Tuning a minibinder against a cyanobacterial leucine-rich repeat protein

The target is a leucine-rich repeat domain-containing protein from Cyanophyceae.

Target sequence: MKRISVLALSLSLWGWGYEVAIAAQPSLGSSFREWCLQRTDLSASSRKTVEVLLKKAGTSNCSQADEILSSLTELNLNFNQITDVSPLSSLSNLTELNLGGNQITDVSPLSGLTNLTELELKNNPIAQPTCPVSPSNVCFF

Starting minibinder: DRRRRDDRIYRFLKRMYRRTLDLMSRYAQRHPLDAELFDLMNRMQDAFDKIQFFHLRRRRRDRQRRFSRDEELQFVYELQQYRALILARLR

The two are predicted to dock like this:
């Protein structure tokens, strides 16, 4: 069975996003290394966030980037055209995270970042602003 | 006491950087951000990322960094230049 034929059938039956999103997405809480290693198969929105994070880490090496990002207590991602925050879900050492000026609608993937004391979310299209962490005054909408 | 001075300098640069981002956020509520302002903001963020990375390695006693003190000062200079250009656009 030819691999090209399987890909062609997948494309013809459904849009690119359906198969890529279901087959390629790591679960929430997966390490950044896992998101990074699969980045070419992620949805466009998840891949954008991974690429922004690789730029912040200053390396394209997934293990090295994971080590660097996981050590951060502060991360500024303002104005980066981010829509999907799921790749951030394992960065549990963060105490300050700035996501202002992005295109985020769902912040629930951040619920595991329980060390956050400041989460900046201003200028994002969040229709029902519910802070994903406690206490709720951590969040600035 | 050199460590304490370095920490004070870093906190000052971080505070200036965050205030500039806050001003951009307030500006964005009333005005679309054009491509030039996005580019300046990206360049400012890149400079600050280098400063932060250098600061974290100094704190951890990791002396195997690739940047000299002269390179760190160049990133500080770039941060302030891009910040000034941003502030001029926001007035």
């Amino acid at each position: 069975m030819k691999r090209i034929s399987v890909l062609a059938l997948s494309l013809s039956l459904w849009g690119w996003g359906y198969e890529v999103a279901i087959a390629a997405q790591p679960s929430l809480g997966s390490s950044f290394r896992e998101w990074c290693l699969q980045r070419t198969d992620l949805s466009a929105s998840s891949r954008k966030t991974v690429e922004v994070l690789l730029k912040k880490a200053g390396t394209s090496n997934c293990s090295q980037a994971d080590e660097i990002l996981s050590s951060l207590t502060e991360l500024n991602l303002n104005f980066n055209q981010i829509t999907d925050v799921s790749p951030l879900s394992s960065l549990s050492n963060l105490t300050e995270l700035n996501l202002g000026g992005n295109q985020i609608t769902d912040v629930s993937p951040l619920s595991g970042l329980t060390n956050l004391t400041e989460l900046e979310l201003k200028n994002n299209p969040i229709a029902q602003p519910t802070c994903p962490v406690s206490p709720s005054n951590v969040c600035f909408f | 006491d050199r460590r304490r001075r370095d920490d004070r300098i870093y906190r000052f640069l971080k505070r200036m950087y965050r205030r500039t981002l806050d001003l951009m956020s307030r500006y964005a509520q009333r005005h679309p951000l054009d491509a030039e302002l996005f580019d300046l903001m990206n360049r400012m963020q890149d400079a600050f990322d280098k400063i932060q990375f250098f600061h974290l390695r100094r704190r951890r006693r990791d002396r195997q960094r690739r940047f000299s003190r002269d390179e760190e000062l160049q990133f500080v200079y770039e941060l302030q230049q891009y910040r000034a250009l941003i502030l001029a656009r926001l007035r």

All structures and binding changes described here are computed predictions, not experimental measurements.

1. What happens when the binder takes M41F and L56Q together? In its second helix, Met41 packs against the target's Phe79, while Leu56 only grazes the target's Leu72. Predicted binding is improved, and this candidate becomes the working design. Phe41 rests on both Asn78 and Phe79 of the target, Gln56 lightly brushes Leu72, Thr73 and Glu74, and the binder's Gln45 gains a hydrogen bond to Asn80. A broad aromatic ring plausibly covers the Phe79 loop better than methionine does, though the two substitutions share the credit.

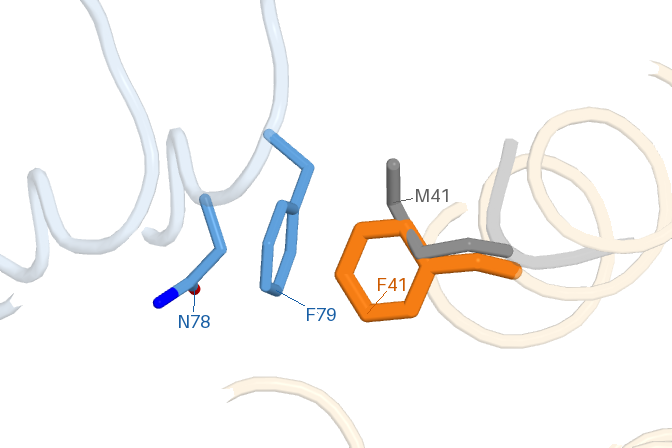
M41F beside the target's Asn78 and Phe79, with the old side chain in gray, the new one in orange and target residues in blue. In every panel, a dashed line is a polar contact in that particular model; the text follows the consensus of the predictions, so the two can differ.

2. How does the first helix respond to Y10N and L21N? Tyr10 hydrogen-bonds to the target's Glu74, and Leu21 lies against its Asn78. Predicted binding is essentially unchanged, so the working design stays. Asn10 has no steady partner, while Asn21 hydrogen-bonds to the target's Asn76 and Asn78. The binder shifts, gaining contacts around Asn78 and Phe79 but losing the salt bridges from its Lys14 to Glu96 and its Arg18 to Glu118. Gains and losses appear to cancel.

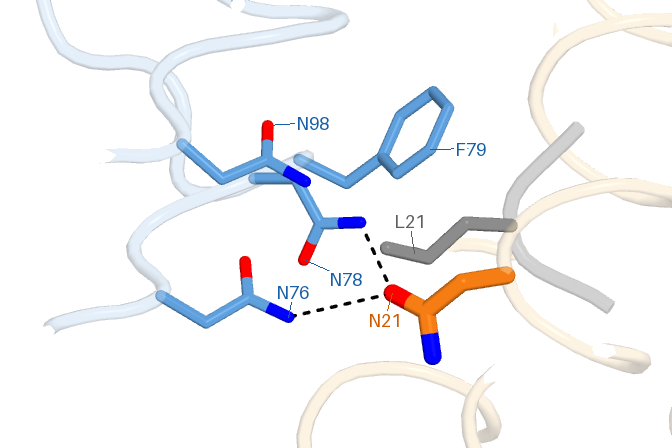
L21N with the target's Asn76, Asn78, Phe79 and Asn98.

3. What does removing a hydroxyl with Y17F do? Tyr17, in the first helix, sits against the target's Asn76. The substitution improves predicted binding and is carried forward. Phe17 keeps that contact, and the binder's Leu21 now reaches Phe79. Its Gln45 trades the bond to Asn80 for one to the Asn78 side chain and also packs on Asn76. The hydroxyl had no evident partner on the target, so removing it may let the neighboring side chains settle more snugly.

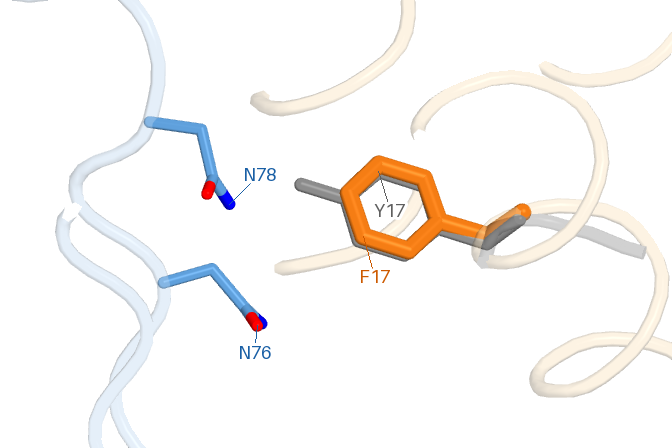
Y17F next to the target's Asn76 and Asn78.

4. What comes of N42L and Q45N in the second helix? Asn42 skims the target's Asn78, Phe79 and Asn80, while Gln45 packs on Asn76 and hydrogen-bonds to both the backbone and side chain of Asn78. The pair leaves predicted binding about the same and is not kept. Leu42 and Asn45 both lean on Phe79, and Asn45 bonds to Asn76 and Asn78. Other contacts form too, but the binder's Met24 and Leu33 leave Phe79 and its Leu21 leaves Asn78, suggesting an even trade.

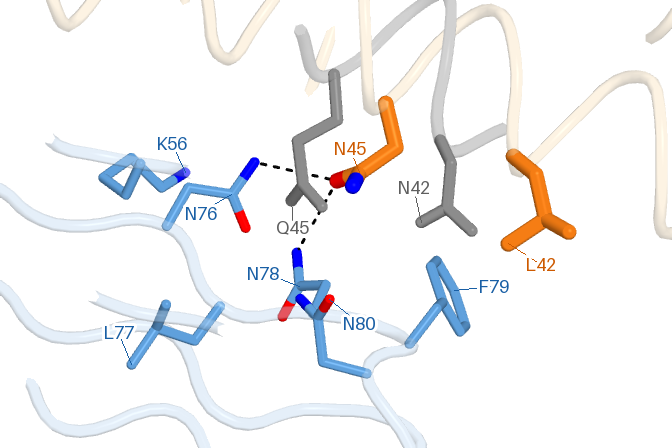
Q45N and N42L near the target's Asn76, Asn78, Phe79 and Asn80.

5. How do two larger side chains, F38W and D46E, fare? In the second helix, Phe38 packs against the target's Phe79 and Asp46 forms a salt bridge with its Lys55. Predicted binding is reduced, and both substitutions are dropped. The new residues keep the same partners, but the binder's Leu33 loses Phe79, and its Gln45 loses Asn76 and the Asn78 backbone. Added bulk may displace these neighbors, although either substitution could be responsible.

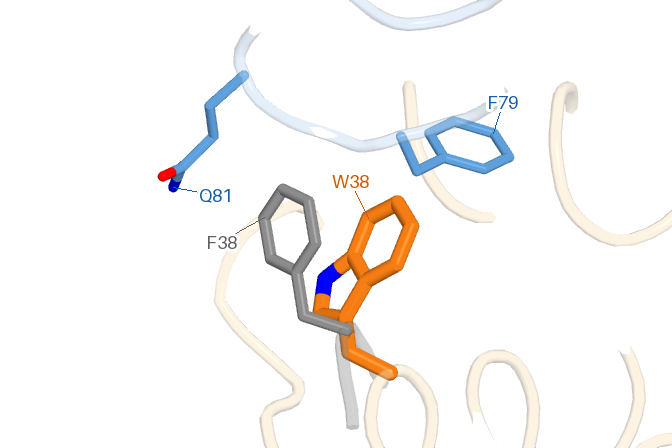
F38W with the target's Phe79 and Gln81.

6. What is the effect of K14Y with R60D? Lys14, in the first helix, forms salt bridges with the target's Glu74 and Glu96, and Arg60, in the second, hydrogen-bonds to its Ser71. This candidate has reduced predicted binding and is set aside. Tyr14 packs on Glu74 and hydrogen-bonds to Glu96, Asp60 finds no lasting contact, and the binder's Leu21 and Gln45 lose some of theirs. Removing two positive charges and adding a negative one probably suits this acidic stretch of the target poorly.

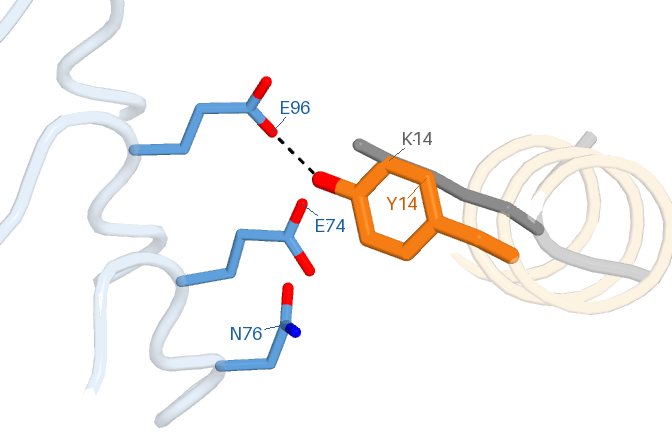
K14Y facing the target's Glu74, Asn76 and Glu96.

7. What if F41R puts a charge in the second helix? Phe41 currently covers the target's Asn78 and Phe79. Predicted binding is sharply reduced, and Phe41 stays. The model cannot place this candidate on the target with confidence, so its contacts are unknown. Methionine and phenylalanine both offer a nonpolar surface here, whereas arginine would likely bury a charge with no acid to balance it.

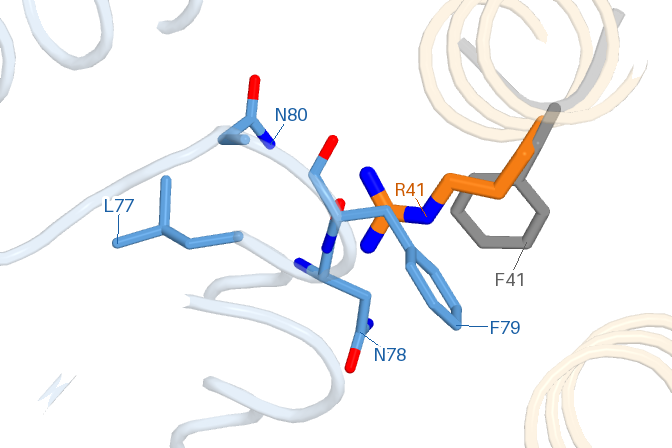
F41R overlaid on the earlier design's pose, with the target's Leu77, Asn78, Phe79 and Asn80.

8. How does D49Y play out? Asp49, in the second helix, lies against the target's Lys56 and forms a salt bridge with it. The result is a large reduction in predicted binding, so the substitution is discarded. No reliable bound arrangement emerges. Tyrosine removes the charge that complements the lysine and adds a bulky ring, and either could be the cause.

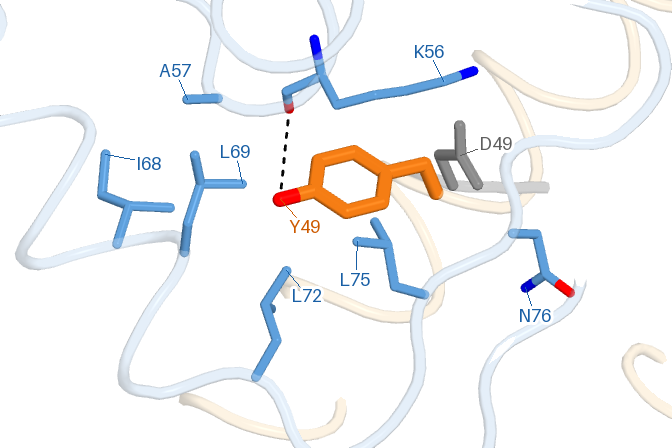
D49Y among target residues including Lys56, Leu72, Leu75 and Asn76.

9. What follows from R18T? Arg18 reaches from the first helix to a salt bridge with the target's Glu118. Predicted binding is greatly reduced, and the working design keeps its arginine. Thr18 makes no steady contact, and a new hydrogen bond from the binder's Gln45 to the target's Lys56 does not compensate. Threonine seems to lack both the reach and the charge needed for this glutamate.

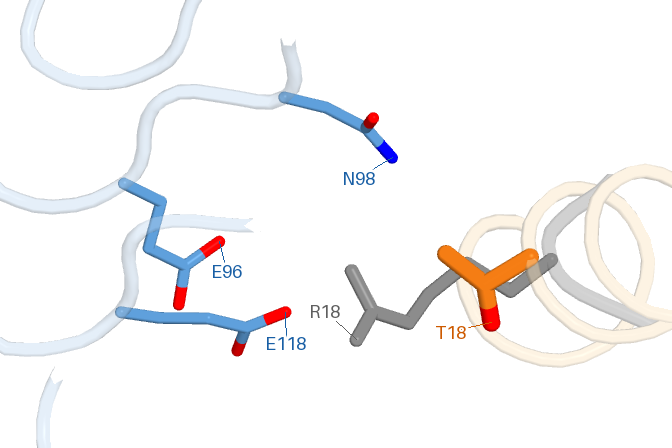
R18T opposite the target's Glu96, Asn98 and Glu118.

10. What does F38W do alongside Q45T? Phe38 rests on the target's Phe79, and Gln45 engages its Asn76 and Asn78. Together they reduce predicted binding, and neither is adopted. Trp38 still touches Phe79 and the binder's Ser25 gains a hydrogen bond to Asn123, but Thr45 merely brushes the target's Lys56. Losing the bonds to Asn78 is a plausible cause. However, both tryptophan candidates have lower predicted binding, so the larger ring may contribute.

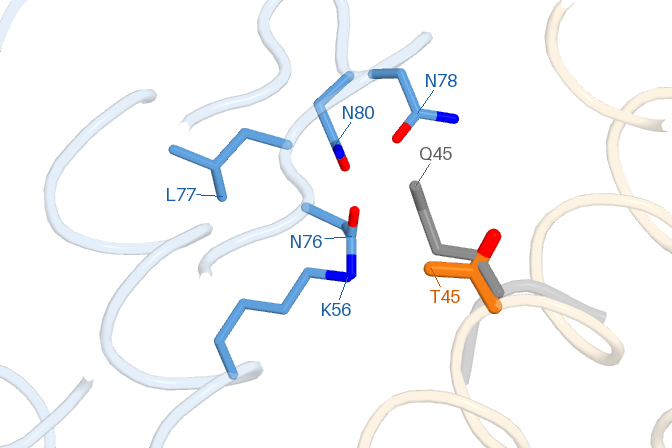
Q45T with the target's Lys56, Asn76 and Asn78.

11. Where does K14H lead? Lys14 bridges the target's Glu74 and Glu96. Predicted binding is reduced by a wide margin, and the lysine remains. His14 hydrogen-bonds to both glutamates, but the salt bridges are gone. The binder's Gln45 also loses the Asn78 backbone and its Gln52 loses Asn76. Histidine is mostly uncharged at neutral pH, so this result and the earlier tyrosine both suggest that hydrogen bonds cannot replace a positive charge here.

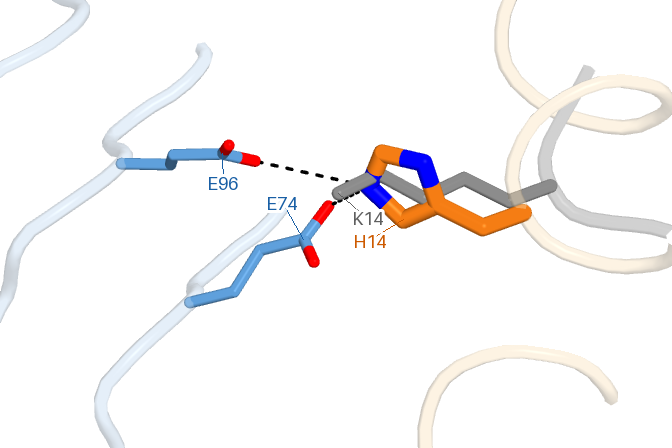
K14H beside the target's Glu74 and Glu96.

12. What about combining Y10R and Q45Y? Tyr10 hydrogen-bonds to the target's Glu74, while Gln45 sits on Asn76 and bonds to Asn78. Predicted binding is heavily reduced, and the pair is left behind. The complex is too uncertain for its contacts to be read. Tyrosine may be too big for a spot that accepts glutamine or asparagine, but the effect of Arg10 cannot be separated out.

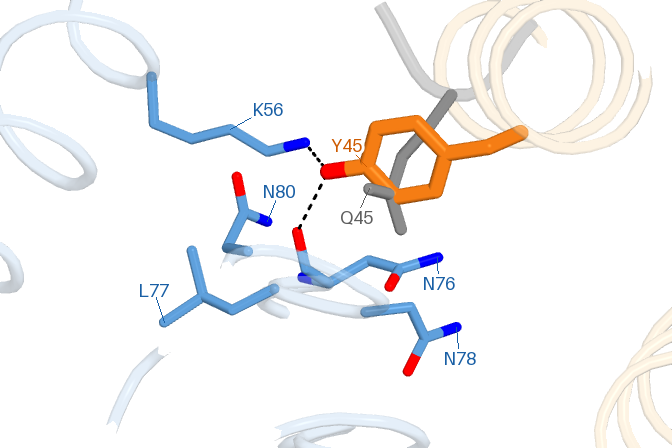
Q45Y near the target's Lys56, Asn76, Asn78 and Asn80.

13. What changes with S25H? Ser25, in the first helix, meets the target only through a backbone hydrogen bond to Asn123. Predicted binding is greatly improved, and His25 joins the working design. It keeps the backbone bond, adds a side-chain bond to Asn123, and packs against the target's Phe79, Gly100 and Lys122. The binder's Asn42 also gains a bond to the Phe79 backbone. The ring appears to fill a space between target loops that serine leaves empty.

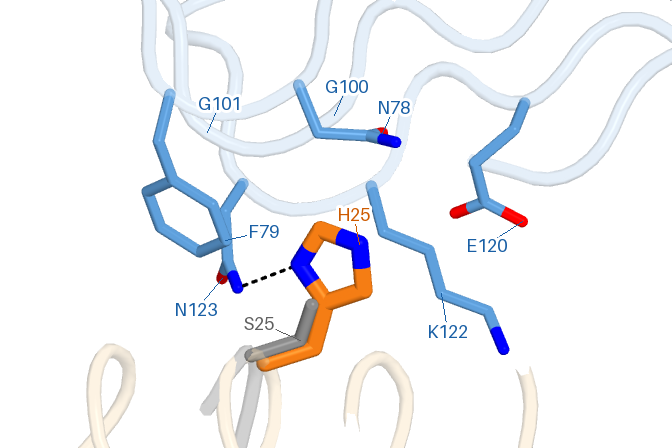
S25H among the target's Phe79, Gly100, Lys122 and Asn123.

14. What does L87D do in the third helix? Leu87 has no steady contact with the target. Predicted binding is effectively unchanged, and the leucine is retained. Asp87 makes no lasting contact either, which fits a position outside the interface.

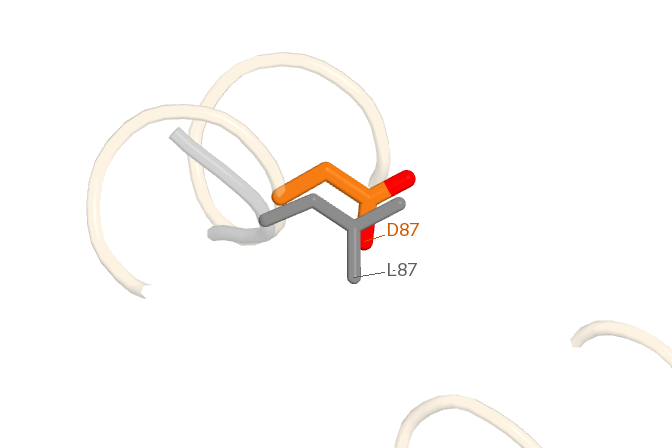
L87D, with no target residue close enough to draw.

15. What results from pairing F38N with N42L? Phe38 packs on the target's Phe79, and Asn42 now hydrogen-bonds to that residue's backbone. The pair improves predicted binding, and both are carried forward. Asn38 takes over the backbone bond, while Leu42 lightly touches Asn78, Phe79 and Asn80. The binder's Arg60 gains a bond to the Ser71 backbone. With other side chains already around Phe79, a small polar residue may suit position 38 better than another ring, though neither substitution is tested alone.

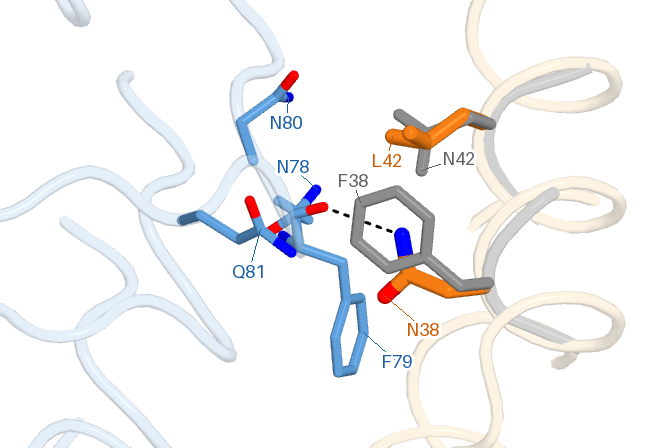
N42L and F38N beside the target's Asn78, Phe79, Asn80 and Gln81.

16. How do H25L and L42M compare with the residues they replace? His25 packs on the target's Phe79, Gly100 and Lys122 and bonds to Asn123, while Leu42 skims the loop around Phe79. Predicted binding is about level, so the working design stands. Leu25 loses the side-chain bond but adds packing on Glu120 and Asn123, and Met42 packs on Phe79 and Asn80. Elsewhere, the binder's Gln29 bonds to Asn123, its Leu21 and Asn38 lose Phe79, and its Asp22 comes near the like-charged Glu120. Filling the space at position 25 may matter more than histidine's particular chemistry.

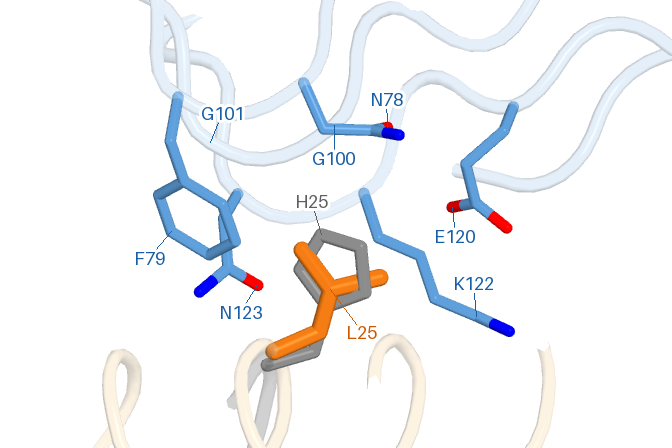
H25L with the target's Phe79, Gly100, Glu120, Lys122 and Asn123.

17. What happens with D34P? Asp34 lies in the loop between the binder's first two helices and has no steady target partner. The substitution leaves predicted binding roughly unchanged and is not taken up. Pro34 also stays clear of the target, and any stiffening of the loop brings no apparent benefit.

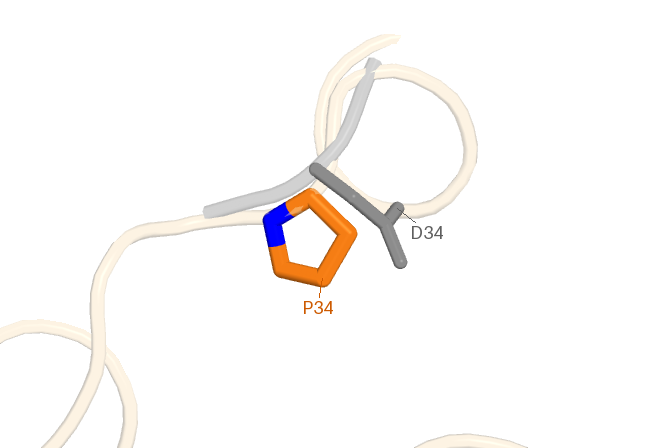
D34P, with no target residue near enough to be shown.

18. What difference does R60N make? Arg60 hydrogen-bonds to the backbone of the target's Ser71. Predicted binding is nearly unchanged, and the arginine stays. Asn60 has no steady contact, so this bond seems to contribute little. That points to the loss of Lys14 as the likelier problem in candidate 6, although aspartate at position 60 could carry its own cost.

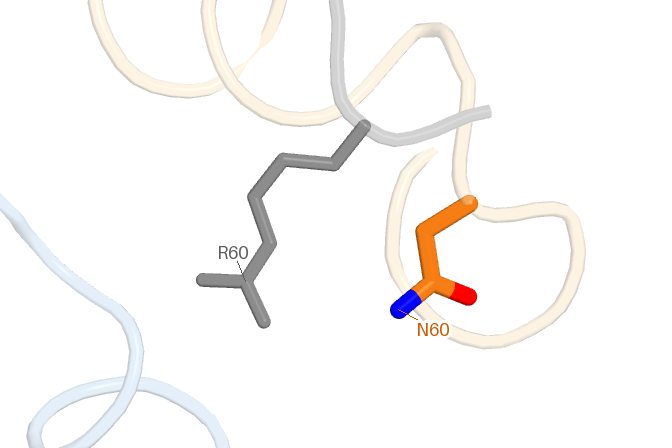
R60N with the old binder laid onto the new pose and no target residue within drawing range.

The best design overall is candidate 15, which carries Y17F, S25H, F38N, M41F, N42L and L56Q. Its predicted binding is far better than the starting design's, and its interface is modelled with confidence.

Final minibinder: DRRRRDDRIYRFLKRMFRRTLDLMHRYAQRHPLDAELNDLFLRMQDAFDKIQFFHQRRRRRDRQRRFSRDEELQFVYELQQYRALILARLR

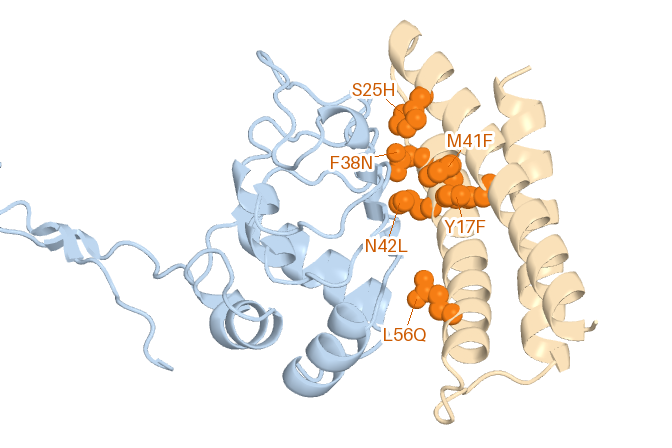
The final complex, with the target in pale blue, the binder in pale orange and side chains that differ from the start as orange spheres.

What does this target want from a binder? The predictions favor a largely nonpolar collar around its Phe79, formed by the binder's Leu21, Met24, Ala28, Leu33 and Phe41, with Asn38 bonding to the Phe79 backbone. They favor a space-filling side chain at binder position 25, either histidine or, in the one pairing tried, leucine. Over the target's Asn76 and Asn78, they favor phenylalanine rather than tyrosine at binder position 17 and an amide at 45.

The predictions also favor matched charges: the binder's Lys14 against Glu74 and Glu96, its Arg18 against Glu118, and its Asp49 against the target's Lys56. They argue against neutral replacements at those three positions and against arginine at 41. Less certainly, since these were tried only in pairs, they disfavor tryptophan at 38 and threonine or tyrosine at 45. Binder positions 34, 60 and 87 show little predicted effect from the single substitutions tried.